Scientist: The target is an inositol monophosphatase family protein from Actinomycetes.

Target sequence: MTLTDDAALAARLVRDAGTLAARMRADGVETATKSSISDVVTAADHAAERLVVDGLSLERPEDGVLGEEGAARQGTSGRTWVIDPVDGTYNFVAGLDWWCSAIALTDGDRLVLGAVHHPATGRTFVGGPDLPTTVDGTPLQPL

Starting minibinder sequence: KKKELLKAFKRFFKEIIRYLNAEENDDDDDDDFDEDDFPSSEEAKQMLKILFKFFEKVVKKIN

Folding the sequences together gives this model.
Amino acid sequence: MTLTDDAALAARLVRDAGTLAARMRADGVETATKSSISDVVTAADHAAERLVVDGLSLERPEDGVLGEEGAARQGTSGRTWVIDPVDGTYNFVAGLDWWCSAIALTDGDRLVLGAVHHPATGRTFVGGPDLPTTVDGTPLQPL
Amino acid sequence: KKKELLKAFKRFFKEIIRYLNAEENDDDDDDDFDEDDFPSSEEAKQMLKILFKFFEKVVKKIN
């Protein structure tokens, strides 16, 4: 497993999780007679978290996982993926654009990388102490 | 050591917010990043707060 492989996995997972949650919110609004918006948010959050957890179980079975909806696995590698598939739930519930899907990888007491997907713009960001910040795979200009 | 990692991740989040603001508002983006003004709009403040809240969870994990 290389840092580049971890970055690509993180980017894919946050993109897929954020895309799923956004789609479920949009579908729930179109069918408002089926559930309250709170139920839509809960379902979207659970589905997005399961998608990430399942992907990690397949691709990184030895790594730990720490999520918000009770997803927790200690793992054996010393590495842990911290996930928040719908970060900004108040804005998500309100139908606003300012929320994201987020993931970070730790190795012991080190931060390895982070990835963020912003569904309203469709952009996926990856960065870390040893990675340049990229948007959709393209390095951002230095600040 | 953790302080240096924190600075790198804060920089990451600032770059994200600056990028997203430039896509939305393309009027003051070309010259410099003003260190006192990085949460200049309500949207940027909300997004940065959201990202920093997630970052706090990560820091808590590595403690």

Colleague: All the structures and binding outcomes we discuss are computed, and none is measured.

Scientist: What does Arg11Tyr + Phe54Trp + Phe55Leu do to the starting binder?

Colleague: It is predicted to be harmless but no help, so the starting design remains the incumbent. Binder Trp54 covers much the same surface as phenylalanine, keeping target Val82, Asp84, Ala102, Ile103 and Ala104 while losing Ile83. That patch seems to accept a larger aromatic ring. Binder Leu55 only grazes target Leu111, and position 11 has no lasting contact in either form.

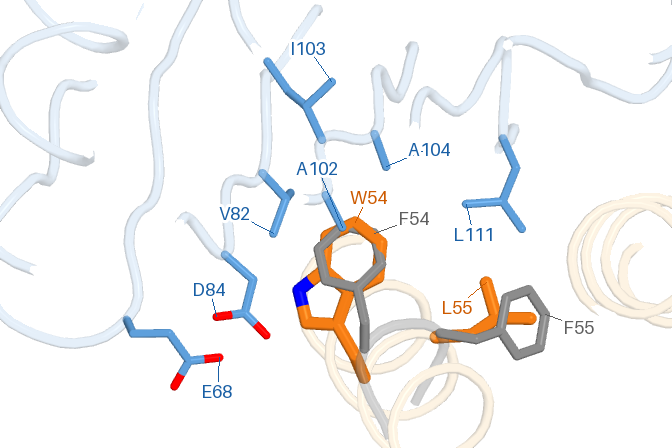
Phe54Trp + Phe55Leu near target Val82, Asp84, Ala104 and Leu111, with old side chains gray, new ones orange and target residues blue. These views use one predicted model apiece and draw its polar contacts as dashes; the description keeps to bonds found in a majority of the models.

Scientist: How does Glu23Ser + Lys57Glu compare?

Colleague: The mutant is inferior by the score. In the incumbent, Glu23 forms a salt bridge with target Arg123, and Lys57 forms one with target Glu68. Serine removes the first charge, while glutamate reverses the second and may repel Glu68. The mutant cannot be placed reliably, so this is an inference from the old contacts.

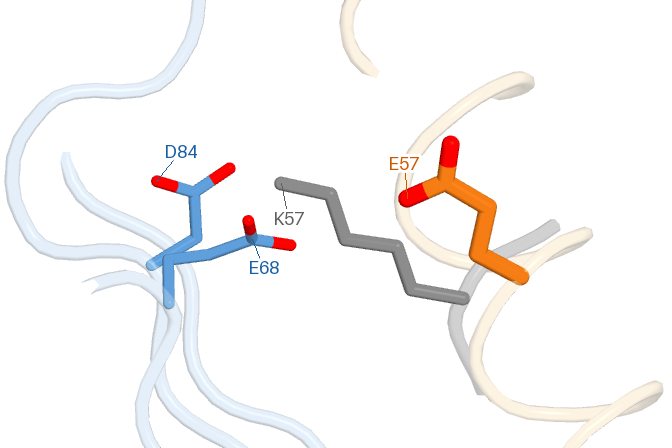
Lys57Glu with target Glu68 and Asp84.

Scientist: And Ile16Phe + Val58Asn?

Colleague: The predicted effect is strongly negative. Binder Ile16 lies against target Val116 and Phe125, and binder Val58 against target Val82 and Ala104. Phenylalanine could crowd the first site, while asparagine would bring a polar amide to a nonpolar surface. With no trustworthy pose for the mutant, either or both could be responsible.

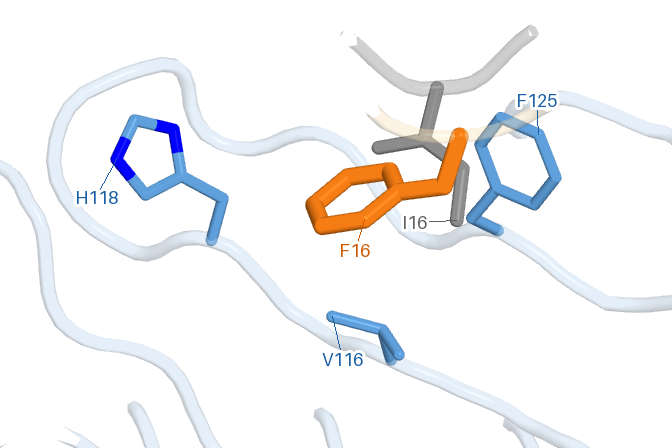
Ile16Phe with target Val116, His118 and Phe125.

Scientist: What happens with Leu5Lys + Tyr19Arg + Leu51Ala?

Colleague: That combination is computed to be unfavorable. Binder Tyr19 hydrogen-bonds to target Arg123 and rests against Phe125, Val135 and Leu140; arginine keeps only Leu140. At binder position 5, lysine trades target Arg110 and Pro129 for a salt bridge to Asp109 and a hydrogen bond to its backbone. Binder Ala51 still touches target Val116. Losing the tyrosine ring plausibly outweighs the new polar contacts, but the whole pose shifts, which blurs the cause.

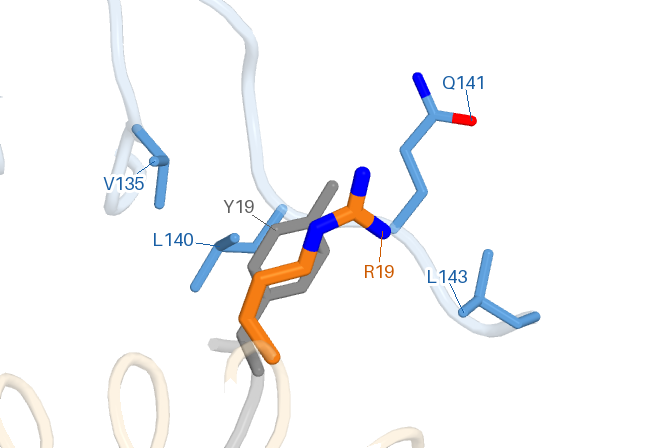
Tyr19Arg near target Val135, Leu140 and Leu143, with the old binder superimposed on the new pose.

Scientist: What about Arg11Ile + Glu43Met + Lys57Asn?

Colleague: It is about level by the score, and the incumbent stays. Binder position 11 remains off the interface, and Met43 leans on target Trp98 as glutamate does. Binder Asn57 loses the salt bridge and scarcely reaches target Glu68. That bridge therefore looks dispensable here, although removing a charge is a milder change than reversing it.

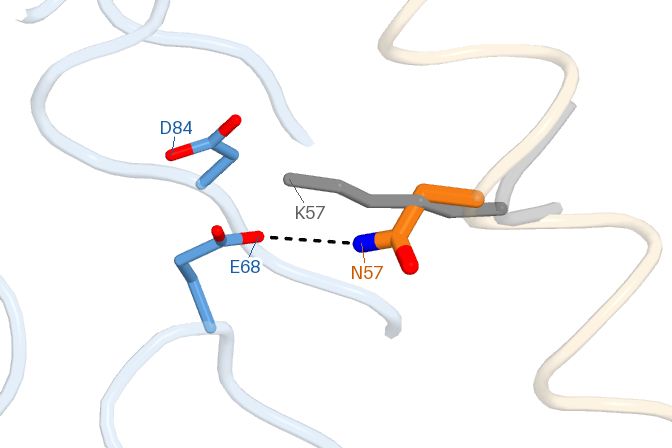
Lys57Asn with target Glu68 and Asp84.

Scientist: How does Ile16Val + Phe55Ala fare?

Colleague: It is superior by the score and becomes the incumbent. Binder Val16, a carbon shorter than isoleucine, still meets target Val116 and Phe125, while position 55 has no stable contact before or after. Elsewhere, binder Phe12 gains target Ala115 and binder Phe13 gains target Val116, though binder Leu51 and Lys61 lose some contacts. Trimming bulk may let the first helix settle better, but neither substitution can be credited alone.

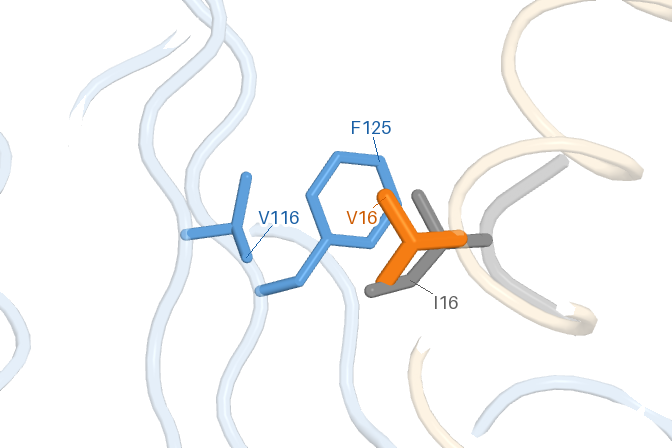
Ile16Val with target Val116 and Phe125.

Scientist: On that background, what does Tyr19Trp + Leu20Gly do?

Colleague: The pair is predicted to be harmful. Binder Trp19 retains the tyrosine's partners, but Gly20 gives up the leucine's contacts with target Trp98, His118, Thr121, Arg123 and Phe125. Glycine has no side chain to fill that space and tends to destabilize helices, making it the likelier cause.

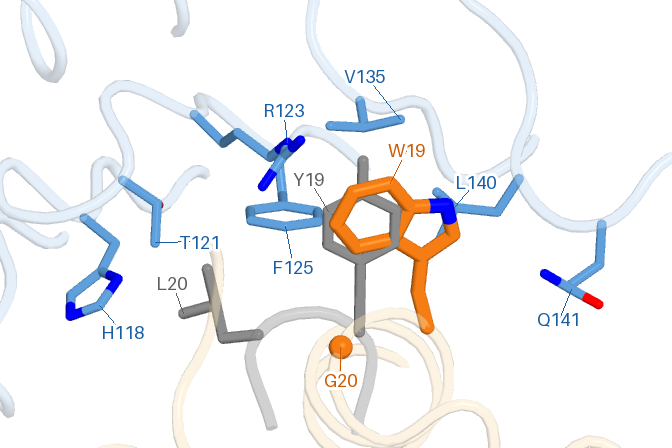
Tyr19Trp + Leu20Gly with target His118, Arg123, Phe125 and Leu140.

Scientist: And Arg18Phe + Asn63Arg?

Colleague: The predicted effect is neutral, so neither is kept. Binder position 18 touches target Leu143 as either arginine or phenylalanine, suggesting little preference there. At the binder's C-terminus, Asn63 only brushes target Gly108 and Asp109, so little is lost when arginine makes no lasting contact.

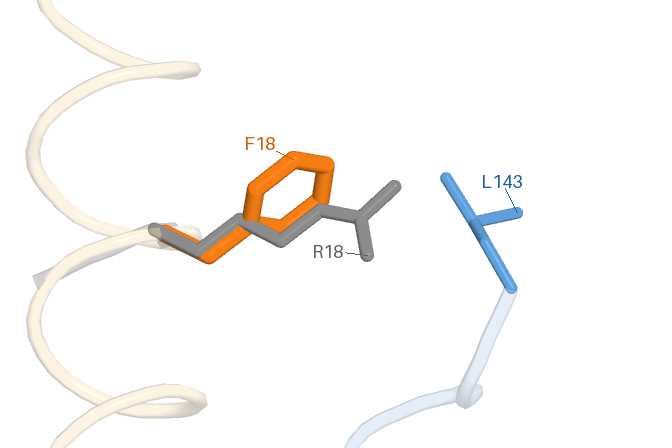
Arg18Phe with target Leu143.

Scientist: What comes of Met47Trp + Phe54Met?

Colleague: This mutant is far inferior by the score. Binder Trp47 keeps target Trp98, Trp99 and Cys100 and adds His118. Binder Met54, however, holds only target Asp84 and Ala102, losing Val82, Ile103 and Ala104. A flexible chain probably covers those strands less well than a flat ring, and the bulky tryptophan may also disturb how the second helix sits.

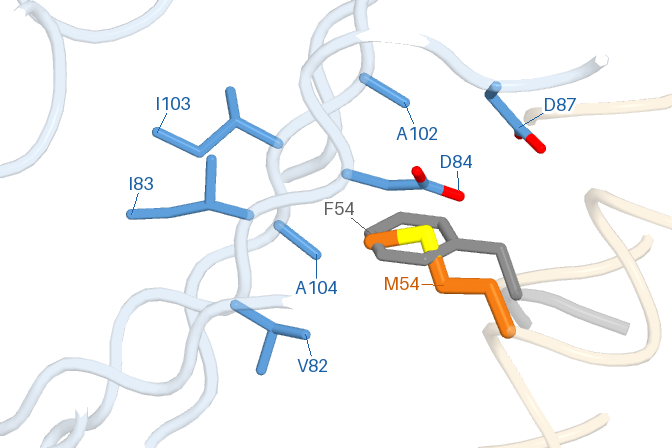
Phe54Met, in the mutant with Met47Trp, near target Val82, Asp84, Ala102 and Ala104.

Scientist: What if the pairing is Tyr19Phe + Phe54Met?

Colleague: It is computed to be unfavorable, though less severely. Binder Phe19 keeps the same target neighbors without the hydroxyl. Binder Met54 again loses target Ala104, and so does binder Val58. Both methionine mutants point toward a preference for an aromatic ring at 54, although neither isolates that substitution.

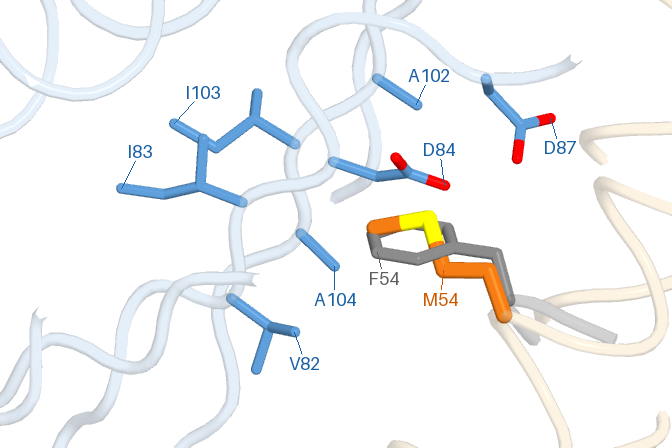
Phe54Met, in the mutant with Tyr19Phe, near target Val82, Asp84, Ile103 and Ala104.

Scientist: How about Lys1Ser + Lys2Leu?

Colleague: The predicted effect is positive, and both substitutions join the incumbent. Neither lysine at the binder's N-terminus engages the target steadily. Now Leu2 rests against target Asp109, with Ser1 just reaching it. Binder Leu5 also gains target Thr106 and Asp109, and binder Lys61 hydrogen-bonds to the backbone of target Gly67. The benefit may come from a closer fit against the target's Asp109 loop, which the lysines do not achieve despite their complementary charge.

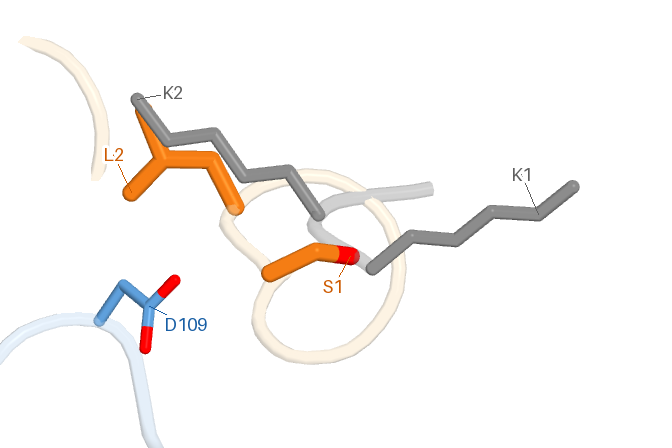
Lys1Ser + Lys2Leu with target Asp109.

Scientist: What is the result for Phe12Ser + Asp34Met?

Colleague: It is predicted to be very harmful. In the incumbent, Phe12 spreads across target Gly114, Ala115, Val116, Phe125, Val126, Gly127 and Thr133. The glycines presumably leave room for a ring to lie close to the backbone, a space that small, polar serine cannot fill. Binder Asp34 sits in a loop without steady target contact, so suspicion falls on position 12, though the mutant's placement is too uncertain to inspect.

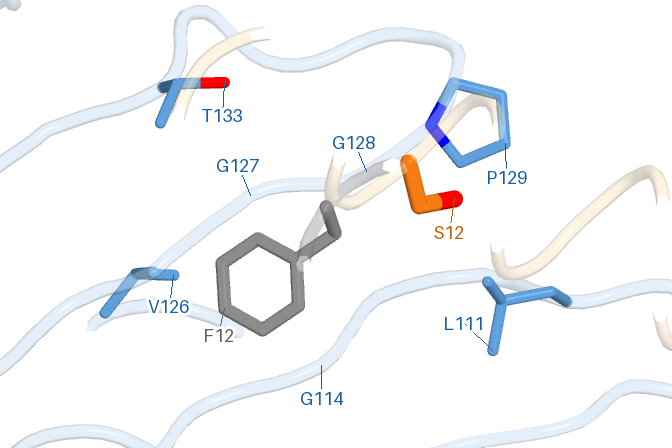
Phe12Ser with target Gly114, Val126, Gly127 and Thr133.

Scientist: And Arg18Gln + Leu20Phe + Met47Phe?

Colleague: The set is computed to be favorable and is carried forward. Binder Gln18 keeps target Leu143. Binder Phe20 keeps target Trp98, His118, Thr121 and Phe125, and binder Phe47 keeps target Trp98, Trp99 and Cys100. Elsewhere, binder Lys57 gains target Glu68 and binder Leu51 loses target Cys100. Such similar contacts do not really explain the gain. The new rings may fit their aromatic surroundings more snugly, but their separate contributions are unknown.

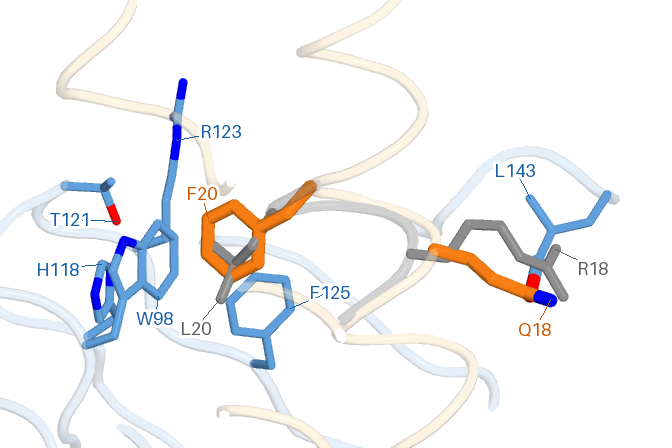
Leu20Phe + Arg18Gln with target Trp98, His118, Phe125 and Leu143.

Scientist: Where does Pro39Leu + Glu43Phe + Leu51Ala land?

Colleague: By the score, it is far inferior to the incumbent. Binder Phe43 keeps target Trp98 and adds His118, but binder Leu39 loses the proline's contact with Trp98, and Ala51 loses the leucine's light contacts. Binder Phe20 also parts from target Trp98, and binder Tyr19 from target Arg123. The extra ring may compete with Phe20 for space, or removing proline may loosen the binder's loop.

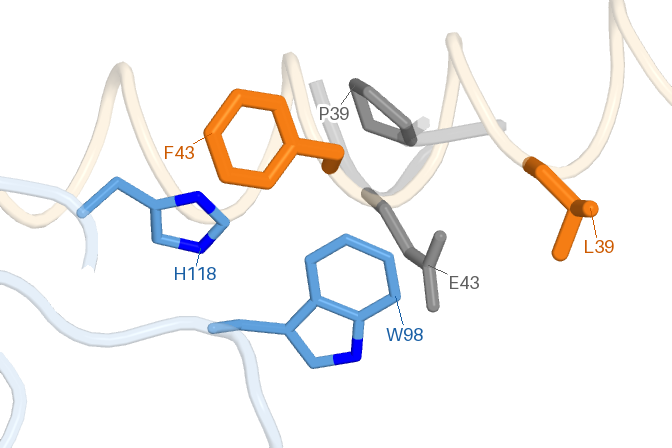
Glu43Phe + Pro39Leu with target Trp98 and His118.

Scientist: What does Phe12Ile + Phe47Val give?

Colleague: A strongly negative predicted effect. Both substitutions replace rings with smaller, branched side chains, one facing the target strands around Gly114 and Gly127, the other the target's Trp98 loop. No dependable pose emerges, but the result suggests that hydrophobicity alone is insufficient at one or both sites.

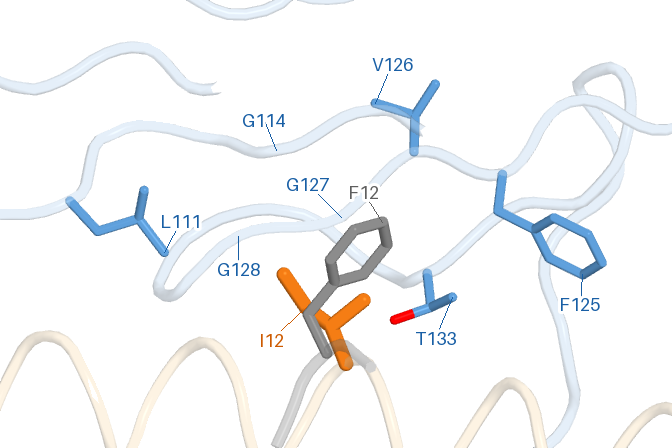
Phe12Ile with target Gly114, Phe125, Gly127 and Thr133.

Scientist: How does Leu51Tyr + Lys61Arg do?

Colleague: It is computed to be highly unfavorable. Binder Leu51 lightly touches target Asp87, Cys100 and Val116, and binder Lys61 lies against target Leu66. Light contact need not mean spare room, so tyrosine may be too large, while arginine keeps the charge but changes the shape. The mutant's binding geometry is unresolved, leaving both ideas tentative.

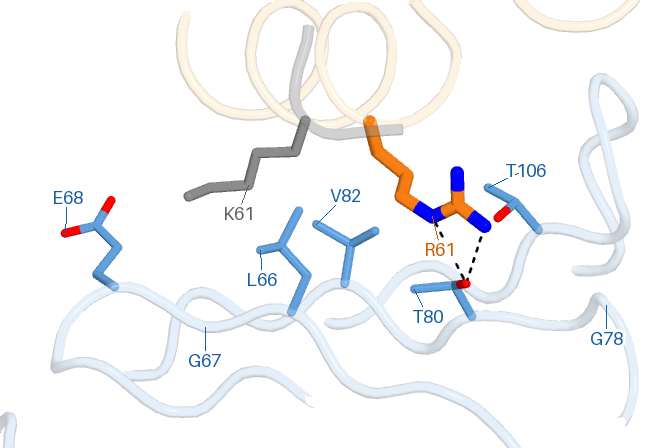
Lys61Arg with target Leu66, Gly67, Glu68 and Val82.

Scientist: And Leu2Lys + Phe12Thr?

Colleague: That pair is predicted to be very harmful. Of the phenylalanine's broad footprint, binder Thr12 retains only target Gly127. Binder Lys2 only skims target Asp109, and binder Leu5 loses target Thr106. Every mutant that removes the ring at 12 does much worse, which suggests it is an anchor, although each carries another substitution too.

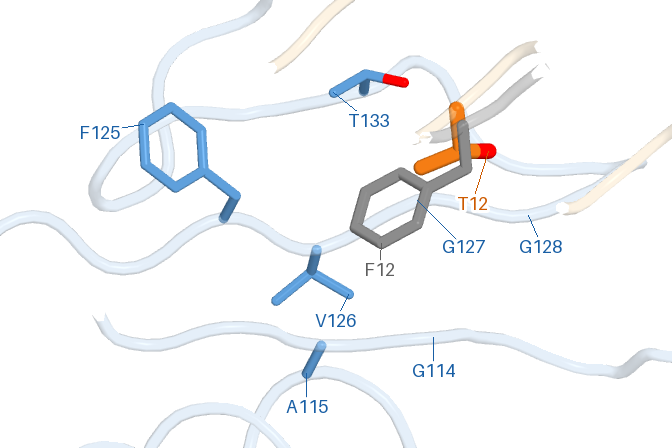
Phe12Thr with target Gly114, Ala115, Phe125 and Gly127.

Scientist: Which design is best overall?

Colleague: The incumbent carrying Lys1Ser + Lys2Leu + Ile16Val + Arg18Gln + Leu20Phe + Met47Phe + Phe55Ala. It is far superior to the start by the score, and its interface is predicted with confidence.

Final sequence: SLKELLKAFKRFFKEVIQYFNAEENDDDDDDDFDEDDFPSSEEAKQFLKILFKFAEKVVKKIN

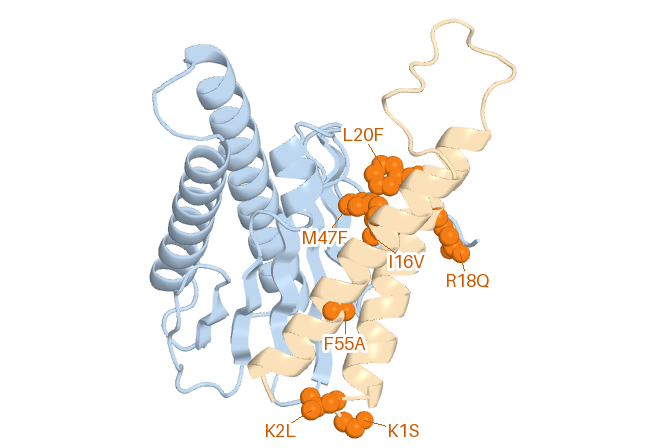
The final complex, with the target pale blue, the binder pale orange and side chains that differ from the start as orange spheres.

Scientist: So what does this target want from a binder?

Colleague: The predictions favor two helices presenting aromatic rings to the target's strands and adjoining loops. On the first, binder Phe12 covers the target surface around Gly114 and Gly127, Tyr19 meets target Arg123, Phe125, Val135 and Leu140, and Phe20 spans target Trp98, His118 and Phe125. On the second, binder Phe47 lies along target Trp98 to Cys100, and Phe54, where tryptophan also seems tolerated, covers target Val82 and Ala102 to Ala104.

Around those rings, the favored binder has smaller nonpolar residues, Val16, Leu51, Ala55 and Val58, with Ser1, Leu2 and Leu5 against the target's Asp109 loop. Binder positions 11 and 18 look permissive, and 57 appears to accept lysine or neutral asparagine.

The predictions argue against removing the binder's rings at 12, 19 or 54, and against glycine at 20, a negative charge at 57 or a polar residue at 58. Extra rings at 16, 43 and 51 also occur only in strongly unfavorable mutants, so aromatic bulk seems to help only where there is room. Because the substitutions come in groups, each of these preferences remains an inference.